# Tracing side-chain swaps in a minibinder against RimM

Our target was the ribosome maturation factor RimM from Bacteroidota.

Target sequence: MEGLIRIGKTVKTHGINGEVLIKFEAGKLPANESEPVFLDFEGIQVPFFIESVRSPIESEWFVVFEEYDDKTKAEKLLGRGFYVHENNIAEKEKEFTLDDLIGFEVIDEKHGLVGVLTHIQKGAQDLMIIEKDQEEIFIPFVEDFLVEIDEEQKRIMVATPDGLLDLNK

Starting minibinder, 71 residues: MSFAYLIDYLMDFIRRARAEARDPRRREILDILLEFLERLRPNPDNEEAQDALLKFAKSFFRRMRRRRRRQ

Modelled complex:
């Protein structure tokens, strides 16, 4: 289709309310979320409206598409090229790494301030090492737990499973 | 109602909305949607695309109803 540019791919569902993880390519994002975006259906780019967006890190969005508001519906949208019209592209100039987040406050939606991120333990699963009052708390760095990263306030908002913070003691 | 009839109905409705649109960006978006429907029309065997179109049409008409003023 003329003027449509592939800028990402749908990867997986998240939760039960129809969030779909989109991984963006080459530092490109939709410029206006209110305009139709497009998913590939065997060579046909079908238009969709976005109902909501959550973006814990700049290259990844959790998107609820209109009319796809549960997991079963959202699963039908996985593994598809994500396209926007060339006039609906914004370029990202800055690449953020996990190490750029060192020094940020980590706040859990239910438990409040967890502490300050001091280290990233690299491995098969990256771990955030958070310090508060001379205690270390480990939180897996996974998209499922990330709500928001606020660069201006230097804060990471997380939603950890019940009991996770207690097990780190 | 056949799928071809639904496409023709949507295209006709979008053409009328485009004729009334004053905003150049809105006209451009409507042109993009017309091009999509023209490409889909000869491809009746793509059932997943057809289901997605039906859902898109629901959203599209809902949005058009919200824009229908009472000026």
């Amino acid at each position: 289709m003329e003027g449509l540019i592939r800028i990402g791919k749908t990867v997986k569902t998240h939760g039960i309310n129809g969030e779909v993880l989109i991984k963006f390519e080459a530092g490109k994002l939709p410029a206006n979320e209110s305009e139709p975006v497009f998913l590939d259906f065997e060579g046909i780019q079908v238009p969709f409206f976005i109902e909501s967006v959550r973006s814990p890190i700049e290259s990844e969005w959790f998107v609820v598409f209109e009319e796809y508001d549960d997991k079963t519906k959202a699963e039908k949208l996985l593994g598809r090229g994500f396209y926007v019209h060339e006039n609906n592209i914004a370029e990202k100039e800055k690449e953020f790494t996990l190490d750029d987040l060192i020094g940020f406050e980590v706040i859990d939606e239910k438990h409040g301030l967890v502490g300050v991120l001091t280290h990233i333990q690299k491995g098969a699963q990256d771990l955030m090492i958070i310090e508060k009052d001379q205690e270390e708390i480990f939180i897996p760095f996974v998209e499922d737990f990330l709500v928001e990263i606020d660069e201006e306030q230097k804060r990471i908002m997380v939603a950890t499973p019940d009991g996770l913070l207690d097990l780190n003691k | 109602m056949s799928f071809a009839y639904l496409i023709d109905y949507l295209m006709d409705f979008i053409r009328r909305a485009r004729a009334e649109a004053r905003d150049p960006r809105r006209r451009e978006i409507l042109d993009i949607l017309l091009e999509f429907l023209e490409r889909l029309r000869p491809n009746p065997d793509n059932e997943e695309a057809q289901d997605a179109l039906l859902k898109f049409a629901k959203s599209f008409f809902r949005r058009m109803r919200r824009r229908r003023r009472r000026q």

Every structure here was predicted, and every verdict on binding was computed from those models rather than measured.

## Round 1: R25N

We began on the binder's second helix, where R25 formed a salt bridge with target E35. With asparagine in its place, the design was predicted to bind more weakly. N25 only grazed target N87, suggesting that a short, neutral side chain could not replace arginine's reach and charge. The starting sequence remained our working design.

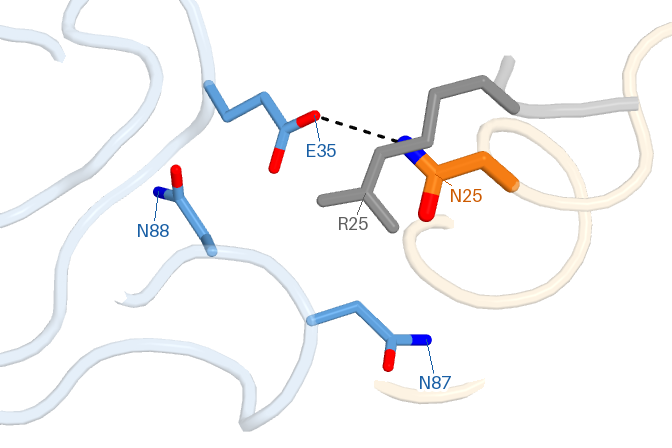
R25N beside target E35, N87 and N88, with the old side chain gray, the new one orange and target residues blue. Throughout, dashed lines are the polar contacts of just the one model drawn; a bond that most other predictions lack is treated as absent in the text.

## Round 2: L33P and E35M

Further along that helix, two swaps replaced L33, which rested on target P47, and binder E35, which touched target M1 and hydrogen-bonded to the backbone of target E2. Predicted affinity fell sharply. The binder could no longer be placed reliably. Proline disrupts helical hydrogen bonding, making it the natural suspect, but neither swap was tested alone.

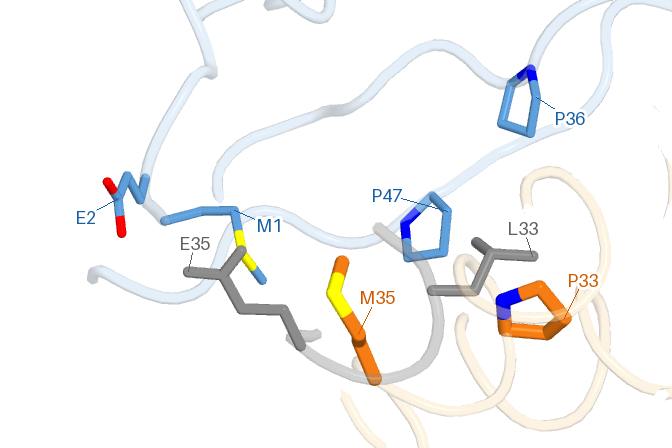
L33P and E35M with target M1, E2, P36 and P47.

## Round 3: E48Y

Over on the binder's third helix, E48 lay against target F41 and formed a salt bridge with target R80. Tyrosine here was predicted to boost binding, and it entered the working design. Y48 gave up the bridge but touched both F41 and K76 of the target. Perhaps its broad ring made up for the lost charge pair.

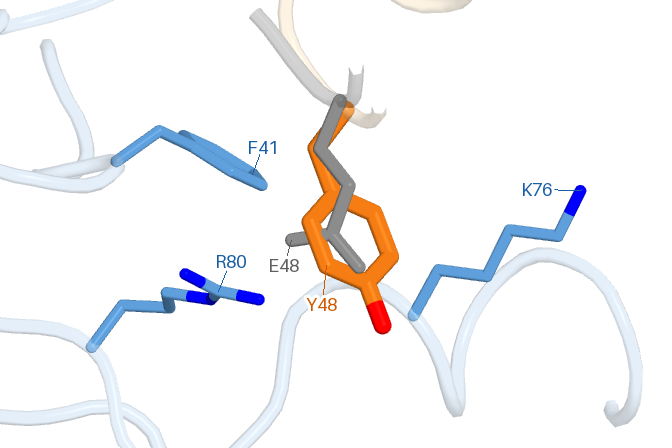
E48Y with target F41, K76 and R80.

## Round 4: F36D and R39F

Back on the second helix, binder F36 sat against target M1, I44, V46 and P47, while binder R39 touched M1. They became aspartate and phenylalanine, and the modelled interface deteriorated badly. Each newcomer reached only target I44. A charge facing that hydrophobic patch was probably costly, although R39F may have contributed.

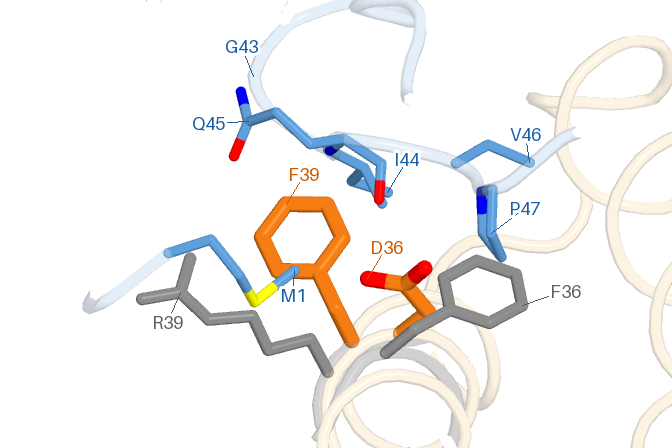
F36D and R39F with target M1, G43, I44, Q45, V46 and P47.

## Round 5: R39V and K55D

This pair replaced binder R39, next to target M1, and third-helix K55, which leaned on target E67 and Y68. Predicted affinity fell. V39 touched target I44 instead. D55 kept both neighbours, adding a hydrogen bond to Y68 and a salt bridge with target K73, but it brought negative charge close to E67. That repulsion, or the loss of arginine, may have outweighed the new bonds.

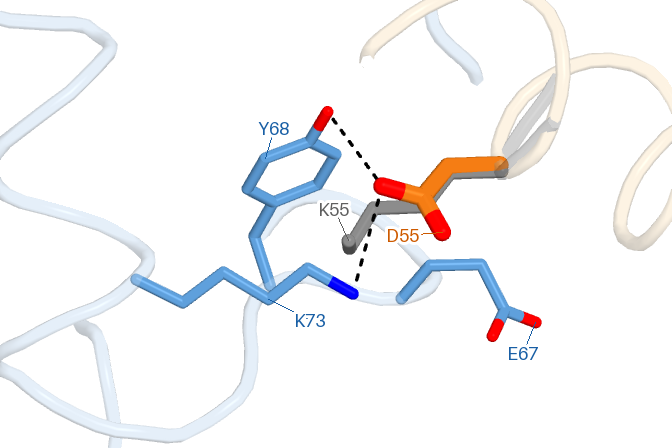
K55D with target E67, Y68 and K73.

## Round 6: E28I and I29L

Next came two neighbours on the second helix. E28 touched target H85 and hydrogen-bonded to target N87, and I29 rested on target E35 and P36. The double swap was predicted to bind far more weakly. I28 retained only H85, and L29 only P36. Leucine's different branching may have fitted poorly, though we could not separate that from the change at position 28.

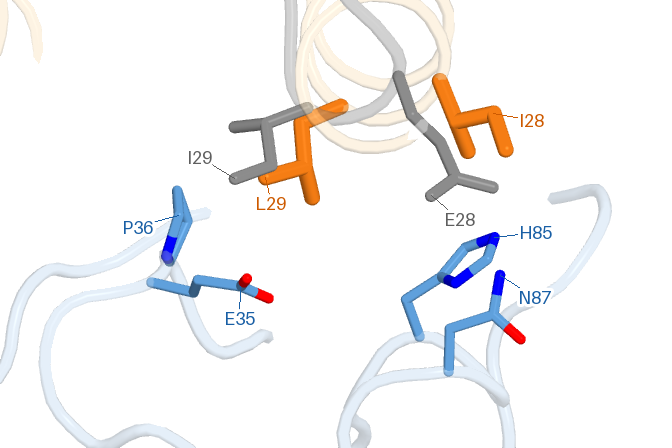
E28I and I29L with target E35, P36, H85 and N87.

## Round 7: I29N

Here binder I29 alone changed, putting a polar amide where it had met target E35 and P36. This was predicted to diminish binding greatly. N29 stayed against E35 but lost P36, and binder I32 came away from target F38. Taken with the previous round, this suggested a site suited to both isoleucine's shape and its hydrophobicity.

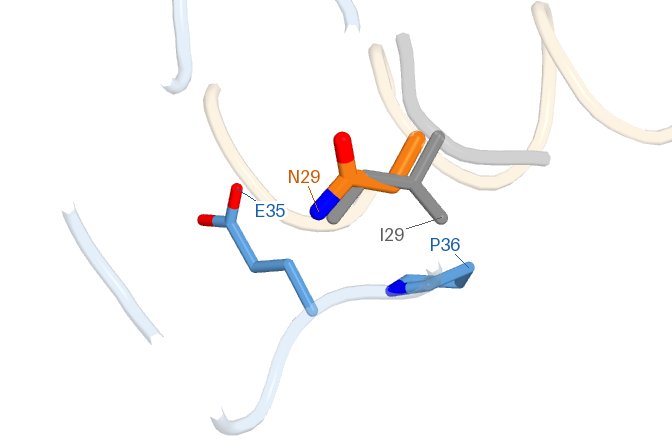
I29N with target E35 and P36.

## Round 8: F36M and F56K

Two of the binder's rings were then replaced together: F36, on target M1, I44, V46 and P47, and third-helix F56, on target P47 and F49. Predicted affinity plunged. There was no dependable arrangement from which to read new contacts. Removing both rings around P47, while introducing a charge, plausibly undermined the hydrophobic centre of the interface.

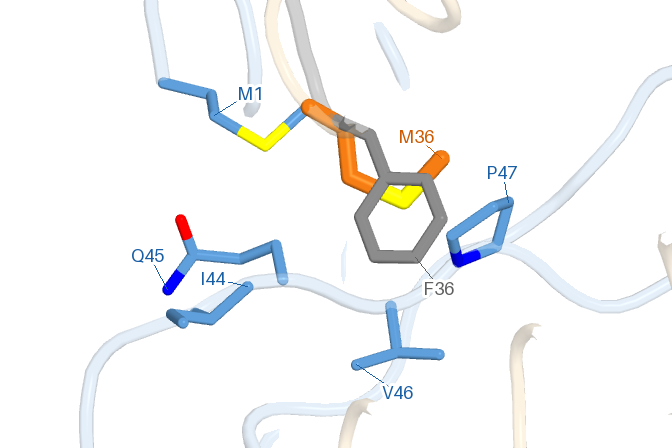
F36M, with the variant superimposed on the earlier design's pose, beside target M1, I44, Q45, V46 and P47.

## Round 9: A52I

On the third helix, little A52 only brushed target V46, F48 and Y68. When it became isoleucine, the modelled interface improved. I52 settled against target F41 and V46, apparently filling hydrophobic space that alanine had left open. Elsewhere, binder R63 gained a hydrogen bond to the backbone of target I50. The working design now carried E48Y and A52I.

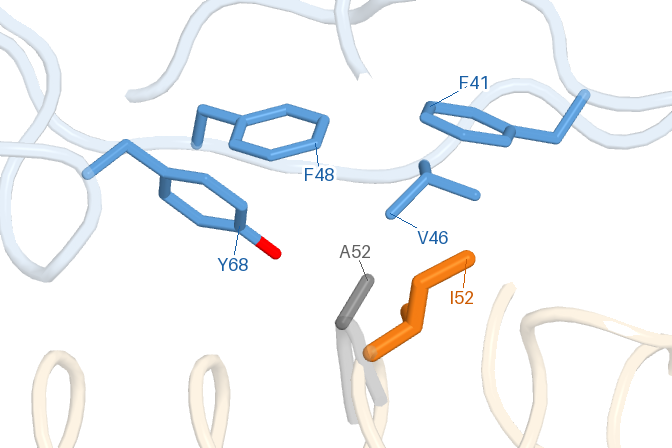
A52I with target F41, V46, F48 and Y68.

## Round 10: F36G and R63I

By now binder F36 covered target I44, V46 and P47. Third-helix R63 touched target F49, bonded to the I50 backbone and paired with target E66. With glycine and isoleucine in their places, the design was predicted to bind more weakly. The binder shifted, G36 scarcely reached target M1 and I44, and I63 kept only F49. Losing either the ring or the polar bonds could have been responsible.

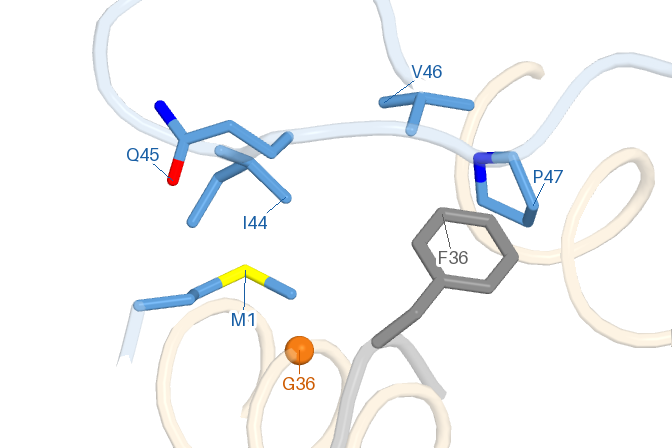
F36G with target M1, I44, Q45, V46 and P47.

## Round 11: R15E

This swap reversed the charge of R15, a first-helix residue with no consistent target contact. Predicted affinity was essentially unchanged. E15 found no partner either, so the position probably lay too far from the interface to matter. The working design kept arginine.

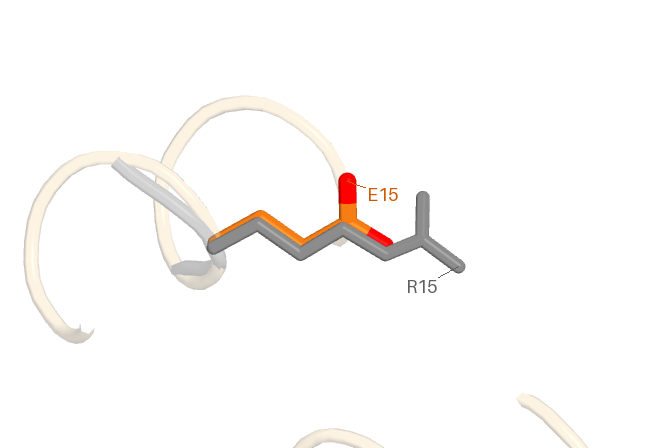
R15E, with no target residue near enough to be drawn.

## Round 12: E35D and R39Y

Binder E35 and R39 both touched target M1, and R39 also reached target I44. Swapping in aspartate and tyrosine made the modelled interface deteriorate severely. The shorter D35 had no lasting contact. Y39 kept both partners, but binder F36 lost I44. Reduced reach at 35 or crowding from the new ring might have explained the drop.

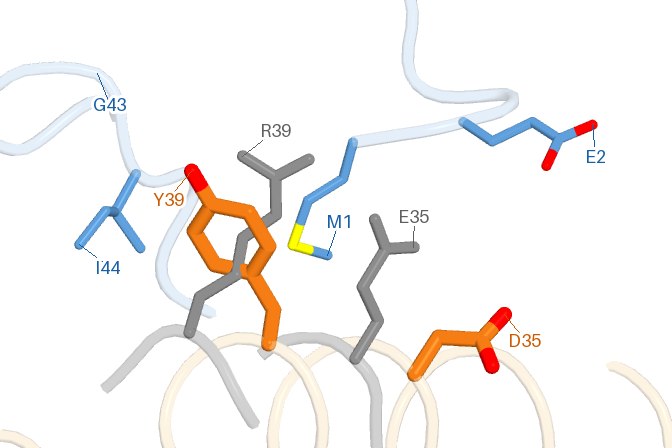
E35D and R39Y with target M1, E2, G43 and I44.

## Round 13: E28M

Methionine then replaced binder E28, which was hydrogen-bonded to target N87. Predicted binding held about level. M28 lay against target H85 instead, in what looked like an even trade of a polar bond for packing. The working design stayed as it was.

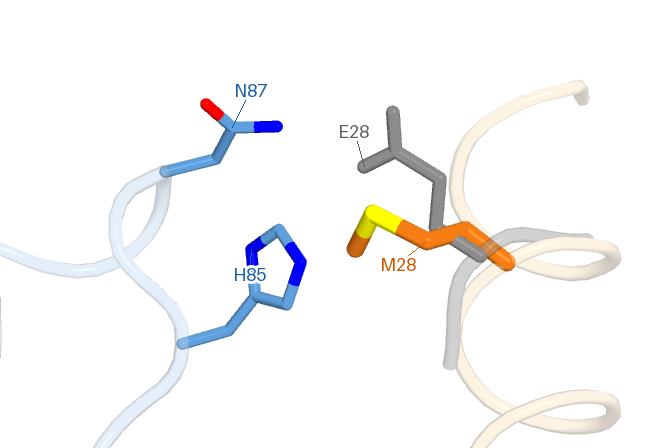
E28M with target H85 and N87.

## Round 14: F36V and R66E

These swaps shrank binder F36, on target I44, V46 and P47, and reversed the charge of third-helix R66, which formed a salt bridge with target E66. Predicted affinity fell steeply. V36 touched target M1, F38 and P47, missing I44 and V46, and the binder's new glutamate had no steady partner. Both the altered packing and the broken bridge were plausible causes.

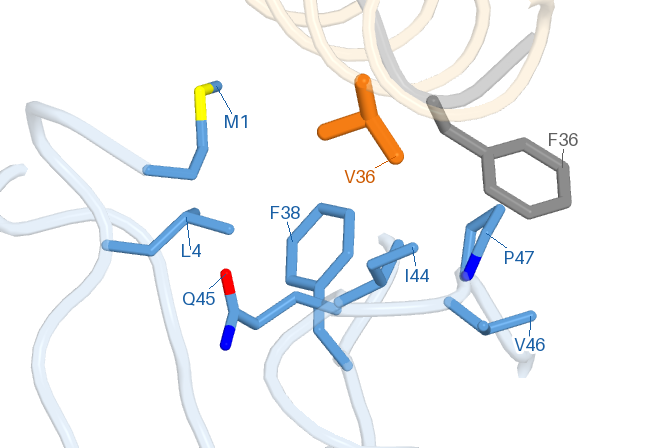
F36V with target M1, L4, F38, I44, Q45, V46 and P47.

## Round 15: L53F

Third-helix L53 made no regular contact with the target. Enlarging it to phenylalanine was predicted to diminish binding drastically. F53 made none either, so its own contacts offered no explanation. However, binder I32 lost target L4 and binder R39 lost target I44, hinting that the ring disturbed how the helices sat together.

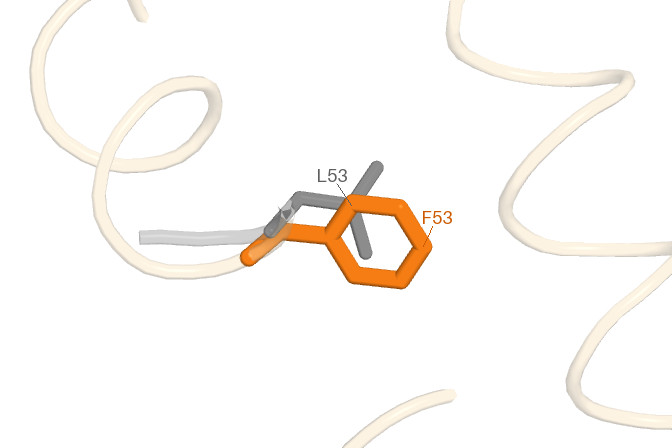
L53F, with no target residue close enough to show.

## Round 16: E28M and Y48E

Methionine again replaced binder E28, the partner of target N87, while binder Y48, on target F41, returned to glutamate. The pair was predicted to bind more tightly, and both swaps entered the working design. M28 met target H85, E48 kept F41 and regained target R80, and binder D51 formed a salt bridge with target K76.

Since E28M alone had made little difference, the gain pointed to Y48E, at least alongside M28. Why, then, had tyrosine been favored earlier? Possibly I52 now supplied the packing on F41, leaving charge more useful at position 48.

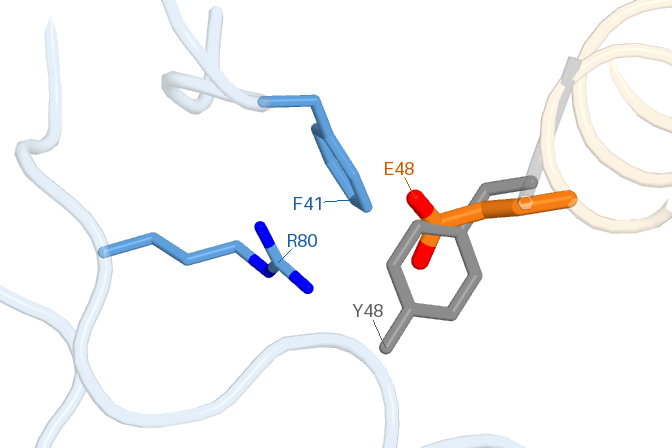
Y48E with target F41 and R80.

## Round 17: I52A

Binder I52, nestled against target F41 and V46, was trimmed back to alanine. The modelled interface deteriorated greatly. A52 touched only target F48, and the bridge from binder D51 to target K76 vanished. This supported the idea that the site needed hydrophobic bulk, and isoleucine stayed.

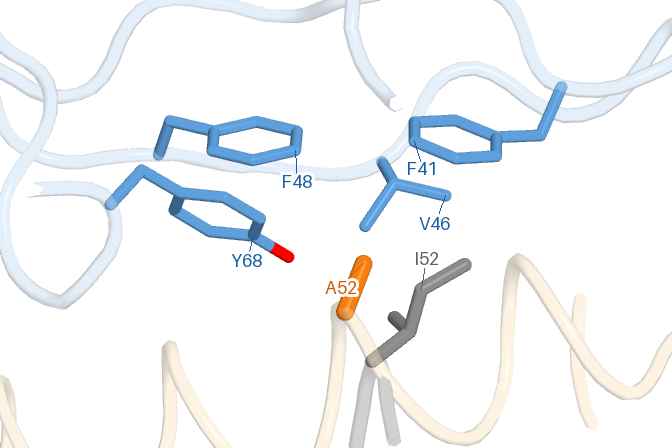
I52A with target F41, V46, F48 and Y68.

## The resulting design: E28M and A52I

The best design overall came from round 16. With position 48 back at glutamate, it differed from the start only by E28M and A52I, yet it was predicted to bind far more tightly, with a confidently modelled interface.

Final sequence: MSFAYLIDYLMDFIRRARAEARDPRRRMILDILLEFLERLRPNPDNEEAQDILLKFAKSFFRRMRRRRRRQ

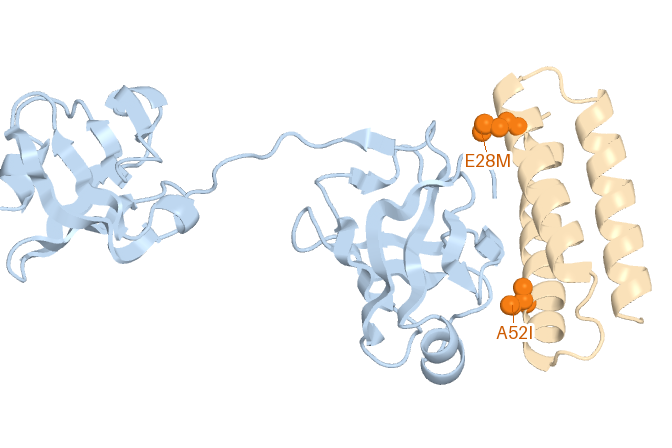
The whole final complex, with the target pale blue, the binder pale orange and the changed side chains, M28 and I52, as orange spheres.

So what did RimM want from a binder? The predictions favored a hydrophobic centre built from the second and third helices. The clearest evidence was for isoleucine at 52, against target F41 and V46, and at 29, against target E35 and P36. Binder F36 covered target I44, V46 and P47, with binder L33 and F56 also meeting P47. Every variant lacking F36 lost predicted affinity, although each carried a second swap.

Around that centre, the favored design matched charges: binder R25 with target E35, binder E48 with target R80, binder D51 with target K76, and binder R62, R63 and R66 with target E66. Position 28 accepted glutamate or methionine, and the preference at 48 seemed to depend on its surroundings.

The predictions argued against asparagine at 25 or 29, alanine at 52 and phenylalanine at 53, even though that last position had no steady target contact. More tentatively, since the evidence came from paired swaps, they discouraged proline within the second helix, charge in the hydrophobic centre, replacing binder E35 or R39, and acidic side chains facing target E66 and E67.